A proline stands at the head of a short, lysine-rich stretch in the CRISPR-associated exonuclease Cas4 from Thermotogaceae. This protein, or possibly one domain of it, is the target for an 82-residue minibinder. The structures and outcomes that follow are all computed predictions, and none has been checked by measurement.

Target sequence: MITGTVLLSFTVCEREAWLIAHQIEPEQSNPFIEIGRLIHTESYRKNQIREIALPGIKIDMIYSQGQVTVVGEIKKSSKFLKGARLQLLYYLSELKKRGVHAAGKIMIPKEKKQIDINLDDQGIKDLNQAIENVEKLISLPKIPQKIRNAFCTKCGYEQFCWS

Starting binder sequence: QLYMNANFSPESKKAFEEFEKALEEKAPNLTVKEVEKEAEKEAKKLGIDVDFKLPIDIGDYEAVLLILEYNGEEAKLVIILN

Backbone model:
Amino acid sequence: MITGTVLLSFTVCEREAWLIAHQIEPEQSNPFIEIGRLIHTESYRKNQIREIALPGIKIDMIYSQGQVTVVGEIKKSSKFLKGARLQLLYYLSELKKRGVHAAGKIMIPKEKKQIDINLDDQGIKDLNQAIENVEKLISLPKIPQKIRNAFCTKCGYEQFCWS
Amino acid sequence: QLYMNANFSPESKKAFEEFEKALEEKAPNLTVKEVEKEAEKEAKKLGIDVDFKLPIDIGDYEAVLLILEYNGEEAKLVIILN
């Protein structure tokens, strides 16, 4: 099952993305239904900010600005911006399917940078291409080749790959 | 509004909460620039490292996002202005 976590991992390690995607059971509760309920209840309060952590989802900030729900992701640097953008595009797409029209924002405080992420025509095109590429990857009958990099020391599969 | 891991040490929780209290008592009367200056001053007193500051709009209010670090533990603080 393709998730925001799988899309993010795909930009870093295809083997991790493949492993995560094959461990997600299809009958788990849909966390975007829960987020939709929270937004409907809470986004009318102008100064409400929520952090959301559900299975397969981490949203650092969700809040309203005018009539628009904003989904915010806080990053330490712009190093993994491509993956963060795809992750947010996925969240916005899933919320839109459930009637929530949200805007995305990547926040990088150390760089004093904010990057607006919207589900516009280019964003939809990029997301669909990424989903297609991930679908090709996860349908392969064999696990992708392991590649040692600096990410491996923080990966939950390090022992599996290098033991 | 302060966001921190429930598993932080009591010392870290206390430091972050004291910082939040000190800033929130002053913030309604300050500009974004003044909040930045006051945050650096209070952080020095408490031994907190502050990553600055991202102006965001929450409803009709200006706010500032701060990332705080103390003893390797990281917290997020959002200060509402006005």

Each round mutates the reference, meaning the best binder so far. The starting design is the first reference, and the model cannot place it reliably on the target.

Binder Leu65, in the third strand, therefore has no dependable partner. Does Leu65Thr reduce predicted affinity for the target?

Yes, affinity seems to decrease. The smaller, more polar threonine leaves the placement just as unsettled, so contacts offer no explanation.

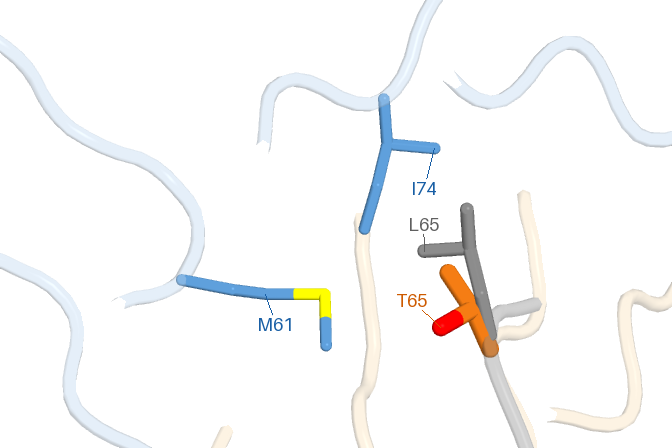
Leu65Thr near target Met61 and Ile74, with the old binder laid onto the new pose; in close-ups the old side chain is gray, the new one orange and target residues blue. Only one of the repeated predictions is pictured each time, with dashes for its possible hydrogen bonds; the description keeps to bonds found in a majority of the models.

Binder Gln1 and Ile58, in the first and second strands, also lack known partners. True or false: the Gln1Ile/Ile58Val variant is predicted to bind less tightly than the reference.

True, it is expected to bind less tightly. There is still no trustworthy complex, and the loss cannot be assigned to either mutation.

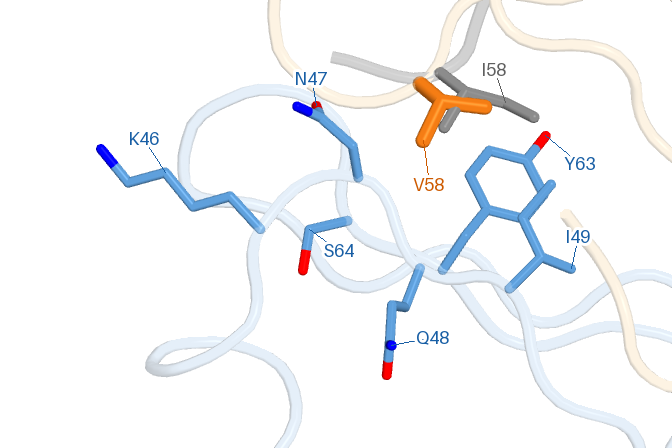
Ile58Val, with target Asn47, Ile49 and Tyr63 among the residues drawn.

Binder Asp51 and Ile56 lie in the second strand, Gly59 in a loop and Leu65 in the third strand, all without established contacts. Is Asp51Glu/Ile56Ala/Gly59Asn/Leu65Asp neutral for predicted binding?

No, it is modelled as detrimental, and the pose remains uncertain. Losing two large hydrophobic side chains may hurt, but no mutation is isolated.

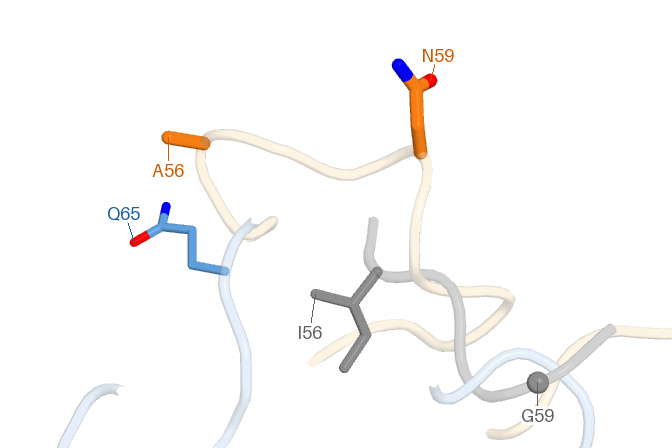
Gly59Asn and Ile56Ala with target Gln65, the old binder laid onto the new pose.

Binder Lys76 sits in the fourth strand, as yet with no reliable contact. Is predicted binding lower or higher after Lys76Ala?

Lower. Alanine removes a long side chain and its positive charge, but with neither version firmly docked, the cause is unclear.

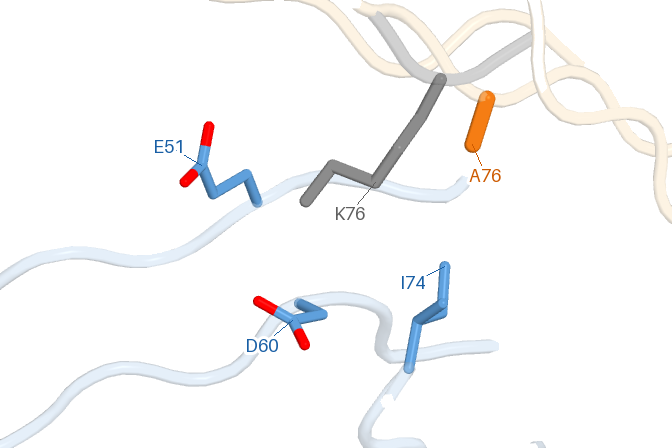
Lys76Ala beside target Glu51, Asp60 and Ile74.

Binder Phe52 is an aromatic residue of the second strand, also without a settled partner. Is Phe52Ser a predicted upgrade?

Yes, a large one. The binder now docks convincingly, with Ser52 against target Pro109 and Lys110 in a helical segment. A small, polar side chain probably fits beside the rigid proline and charged lysine more easily than a bulky ring does. This variant becomes the reference.

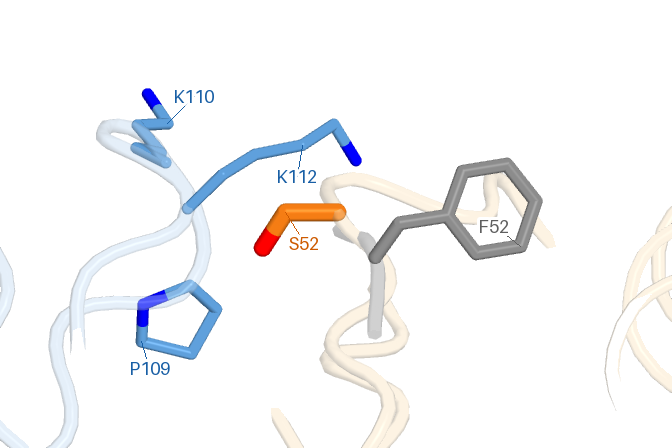
Phe52Ser next to target Pro109, Lys110 and Lys112.

In the binder's first strand, Gln1 rests on target Ile49 and hydrogen-bonds to its backbone, while Tyr3 lies against target Ile49 and Glu51. Does Gln1Ser/Tyr3Lys reduce predicted affinity?

No, affinity seems to increase. Ser1 only grazes target Ile49, but Lys3 meets target Glu51 and Asp60 and hydrogen-bonds to the backbone of the latter. A positive side chain plausibly suits this acidic patch, although the two mutations cannot be separated. Both join the reference.

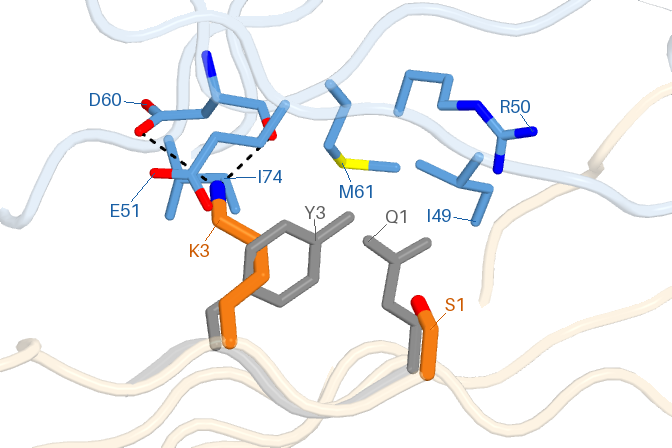
Tyr3Lys and Gln1Ser, with target Ile49, Glu51 and Asp60 among the residues drawn.

Binder Pro55, in the second strand, hydrogen-bonds through its backbone to target Gln114. True or false: the Pro55Val variant is expected to bind less tightly than the reference.

True, the modelled binding weakens. Valine keeps the hydrogen bond, while elsewhere binder Tyr61 leaves target Lys46. Proline may hold the strand in a useful shape, but the local contacts do not account for the result.

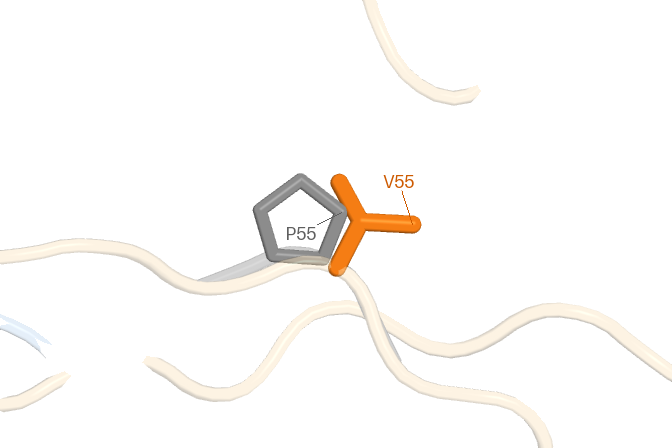
Pro55Val, with no target residue near enough to be drawn.

Binder Asn5, in the first strand, and Ala6, in the following loop, make no lasting contact. Binder Ile58 touches target Ile49 and Tyr63, and binder Leu65 touches target Ile74, Met107 and Pro109. Is Asn5Ile/Ala6Gly/Ile58Val/Leu65Ile neutral for predicted binding?

No, it is computed to be beneficial. Ile5 settles against target Glu51 and Asp60, Gly6 brushes target Glu51, and Val58 and Ile65 keep their predecessors' partners. Salt bridges appear from binder Glu69 to target Lys76 and from binder Lys76 to target Asp60. Binder Lys3 shifts from target Glu51 to Ile49, while binder Leu54 and Tyr61 let go of target Gln114 and Lys46, respectively.

Isoleucine and valine branch close to the backbone and favor strands, so they may steady the binding face. This round alone cannot divide the credit, and all four mutations are carried forward.

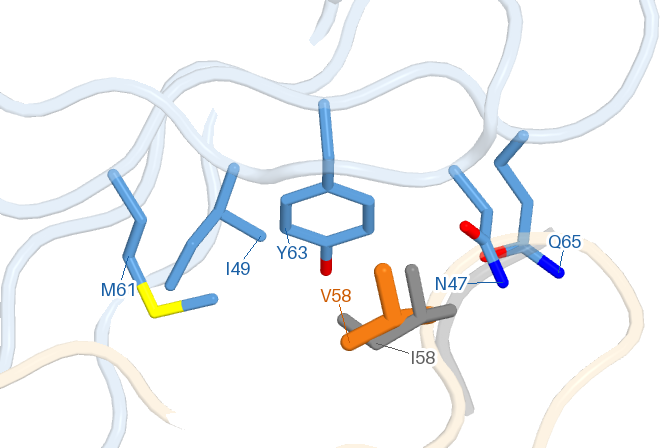
Ile58Val among target Asn47, Ile49, Met61, Tyr63 and Gln65.

Binder Ile5 now lies across target Glu51 and Asp60. Is predicted binding lower or higher after the reversion Ile5Asn?

Lower. Asparagine hardly reaches target Glu51 and loses Asp60. Binder Lys3 leaves target Ile49, though binder Ile80 gains it, and binder Pro55 and Ile56 lose target Gln114. This single reversion suggests that Ile5 contributed to the previous gain, perhaps by covering the carbon portions of the acidic side chains. It stays.

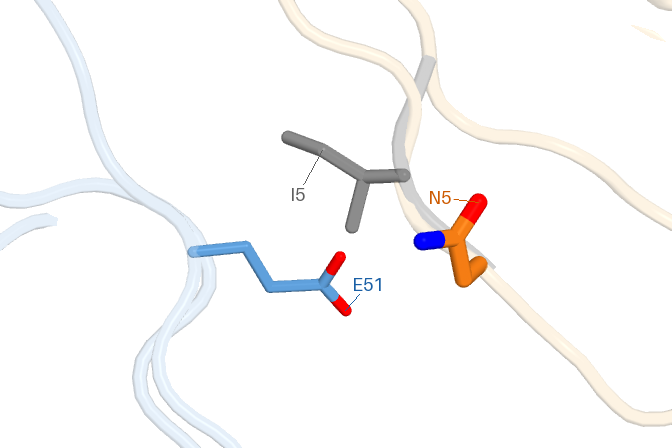
Ile5Asn by target Glu51, with the old binder laid onto the new pose.

Binder Lys76 forms a salt bridge with target Asp60, leans on target Ile74 and hydrogen-bonds to that isoleucine's backbone. Is Lys76Glu a predicted upgrade?

No, a downgrade. Glutamate still touches target Ile74, but loses the hydrogen bond and brings a negative charge close to target Asp60. Binder Ile5 also parts from that aspartate, and the bridge between binder Glu69 and target Lys76 breaks. Since uncharged alanine also fared worse earlier, the lysine's positive charge probably matters in itself, beyond avoiding repulsion.

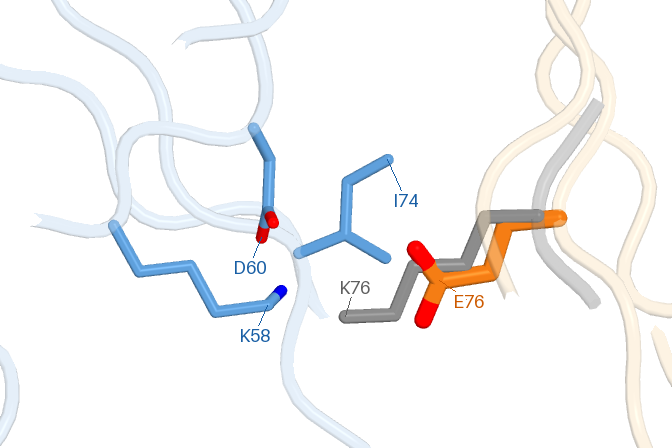
Lys76Glu facing target Lys58, Asp60 and Ile74.

Binder Lys53, in the second strand, skims target Pro109 and Lys112, and the backbone of binder Gly59 hydrogen-bonds to target Ser64 and Gln65. In the binder's fourth strand, Glu74 forms a salt bridge with target Lys76 and Ile80 touches target Asn47. Does Lys53Met/Gly59Asn/Glu74Leu/Ile80Asn reduce predicted affinity?

Yes, affinity seems to fall sharply. Met53 stays marginal, Leu74 touches the target lysine without a salt bridge, and Asn80 scarcely reaches target Asn47 and Ile49. Asn59 contacts target Gln65 and hydrogen-bonds to Asn47 and the backbone of Gly66, but the glycine's bonds are gone. Binder Lys3 and Ile5 lose their partners too, despite gains for binder Ile56 and Tyr61. The lost backbone pairing and charge pair are plausible causes, though neither is isolated.

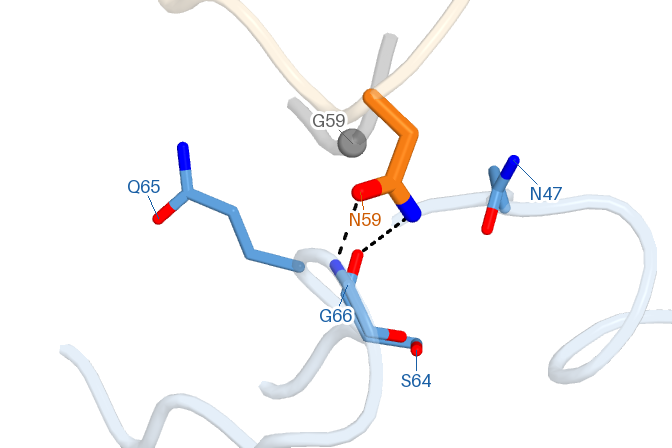
Gly59Asn beside target Asn47, Ser64, Gln65 and Gly66.

Binder Leu54, in the second strand, nestles against target Met107, Pro109 and Lys112. Binder Ile5 meets target Glu51 and Asp60, binder Glu74 pairs with target Lys76, and binder Ile80 meets target Asn47. True or false: Ile5Leu/Leu54Tyr/Glu74Asp/Ile80Leu is predicted to bind less tightly than the reference.

True, much less tightly in the model. Leu5 and Asp74 keep their partners, and Leu80 moves to target Ile49. Tyr54 retains target Pro109 and Lys112 but trades Met107 for Lys113. Binder Pro55 and Ile56 lose target Gln114, and binder Gly59 loses its bond to target Ser64. The larger ring may displace the second strand, although the other mutations could share responsibility.

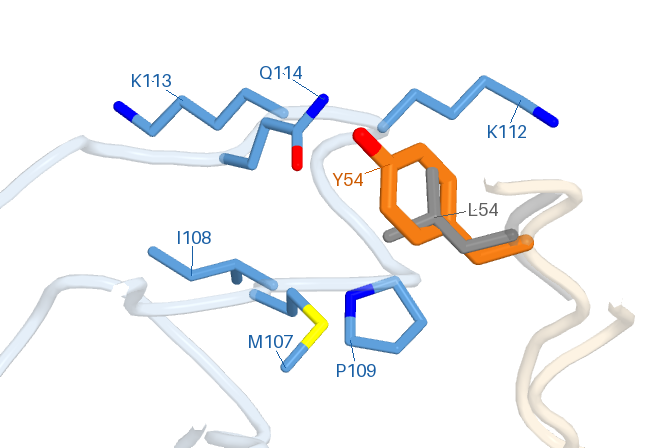
Leu54Tyr, with target Met107, Pro109, Lys112 and Lys113 among the residues drawn.

Binder Ile5 still spans target Glu51 and Asp60. Is Ile5Thr neutral as far as predicted binding goes?

No, it appears detrimental. Threonine touches target Glu51 but not Asp60, and binder Pro55 loses its bond to target Gln114. New contacts from binder Lys3, Ile56 and Ile80 do not compensate. Threonine branches as isoleucine does, so this result and the asparagine one suggest that nonpolar bulk matters here.

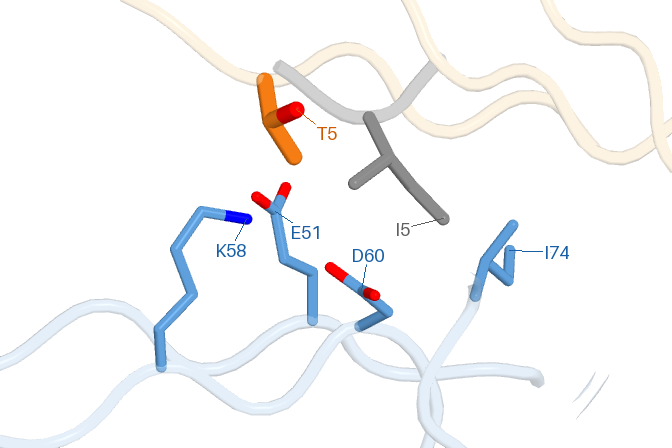
Ile5Thr near target Glu51, Lys58, Asp60 and Ile74.

Binder Glu74 holds its salt bridge with target Lys76. Is predicted binding lower or higher after Glu74Asp alone?

Neither; it is essentially the same. Aspartate keeps the bridge and rests against the lysine, which binder Ile67 now also touches. Either acid seems able to reach this flexible partner, so Glu74Asp by itself is unlikely to explain the large loss in the combination that included it. The reference keeps glutamate.

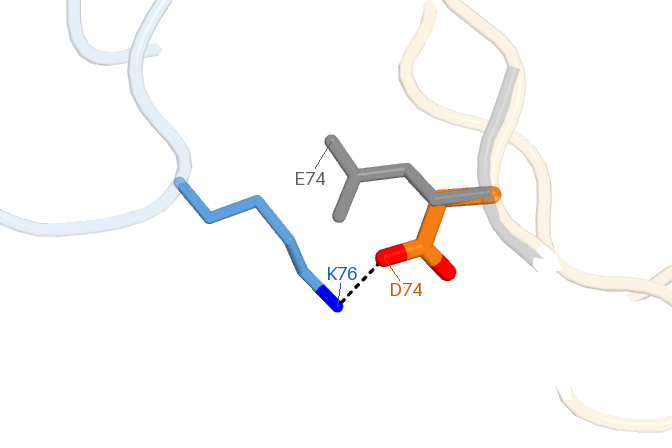
Glu74Asp opposite target Lys76.

Binder Ser52 sits against target Pro109 and Lys110. Is the reversion Ser52Phe a predicted upgrade in the present reference?

No, a downgrade. Phenylalanine touches the same residues, and binder Ile80 gains target Ile49. However, binder Asp51 loses its salt bridge with target Lys110, and binder Ile65 comes away from target Pro109. The ring probably crowds its neighbors off this segment, in keeping with the earlier advantage of serine.

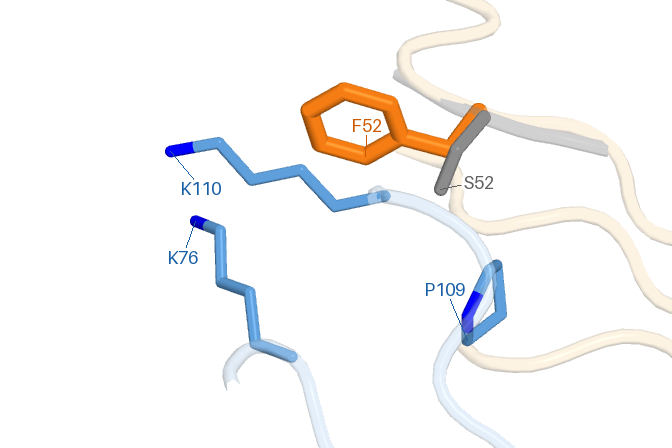
Ser52Phe near target Lys76, Pro109 and Lys110.

Binder Val58 contacts target Ile49 and Tyr63, while binder Val78, in the fourth strand, contacts target Ile49 and Met61. Does Val58Gly/Val78Glu reduce predicted affinity?

Yes, affinity seems to drop steeply, and the model can no longer place the binder reliably. One mutation removes a side chain from a hydrophobic patch and the other introduces a charge there. Either could be responsible.

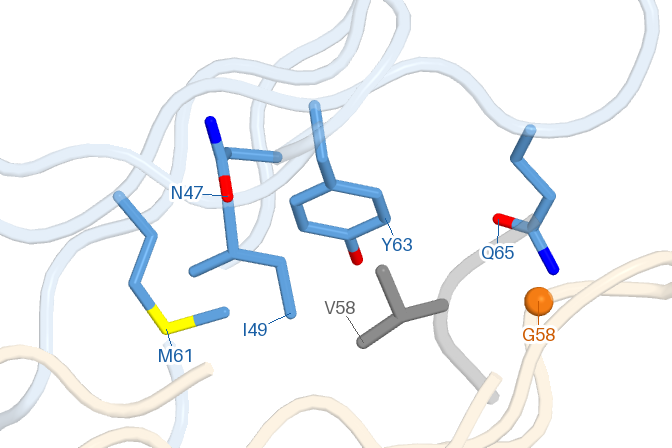
Val58Gly among target Asn47, Ile49, Met61, Tyr63 and Gln65.

Binder Gly6 brushes target Glu51, and binder Asp51 forms a salt bridge with target Lys110. Binder Val58 lies on target Ile49 and Tyr63, and binder Ile80 on target Asn47. True or false: Gly6Arg/Asp51Arg/Val58Glu/Ile80Lys is expected to bind less tightly than the reference.

True, far less tightly by prediction, with no dependable docking left. Arg51 would face a like charge in target Lys110, and Glu58 would put an acid on the hydrophobic patch. These are reasonable suspects, but the four mutations are not tested separately.

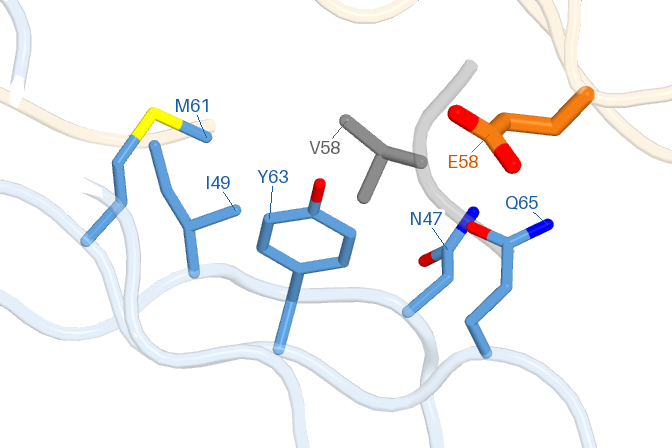
Val58Glu near target Ile49, Met61 and Tyr63, with the variant laid onto the earlier design's pose.

The best design overall is the reference from the eighth round, carrying Gln1Ser/Tyr3Lys/Asn5Ile/Ala6Gly/Phe52Ser/Ile58Val/Leu65Ile. It is predicted to bind far better than the starting design, and its interface is modelled with confidence.

Final binder sequence: SLKMIGNFSPESKKAFEEFEKALEEKAPNLTVKEVEKEAEKEAKKLGIDVDSKLPIDVGDYEAVILILEYNGEEAKLVIILN

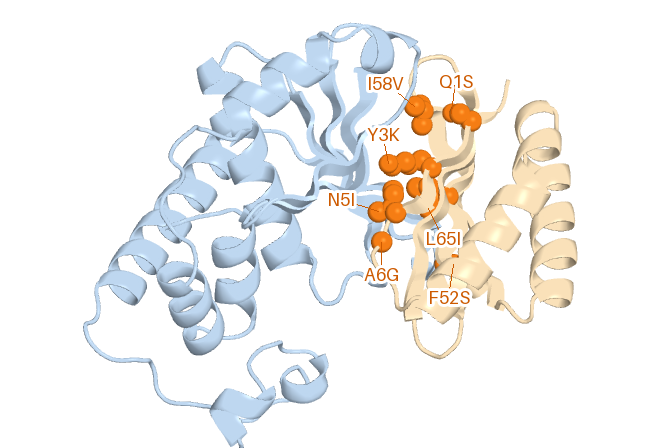
The whole final complex, with the target in pale blue, the binder in pale orange and side chains that differ from the start as orange spheres.

Against this target, the predictions favor a face of strands with a nonpolar center and matched charges around it. Single mutations give the clearest guidance: a small serine at binder position 52 beside target Pro109 and Lys110, isoleucine at 5 over target Glu51 and Asp60, lysine at 76 to pair with target Asp60, and proline at 55. Either acid at binder position 74 serves target Lys76.

The rest is inferred from contacts and combined mutations. Binder Val58 and Val78 cover the patch formed by target Ile49, Met61 and Tyr63, while binder Leu54, Ile56, Ile65 and Ile67 cover target Ile74, Met107 and Pro109 between them, so moderate aliphatic side chains look best suited. Binder Gly59 supplies backbone bonds to target Ser64 and Gln65, and the acids at binder positions 51 and 69 pair with target Lys110 and Lys76, respectively.

The predictions argue against phenylalanine at binder position 52, small polar residues at 5 and an acid at 76. Less certainly, they also disfavor a bulky ring at 54, replacing Gly59, a positive charge at 51, and stripping or charging the hydrophobic side chains at 58 and 78.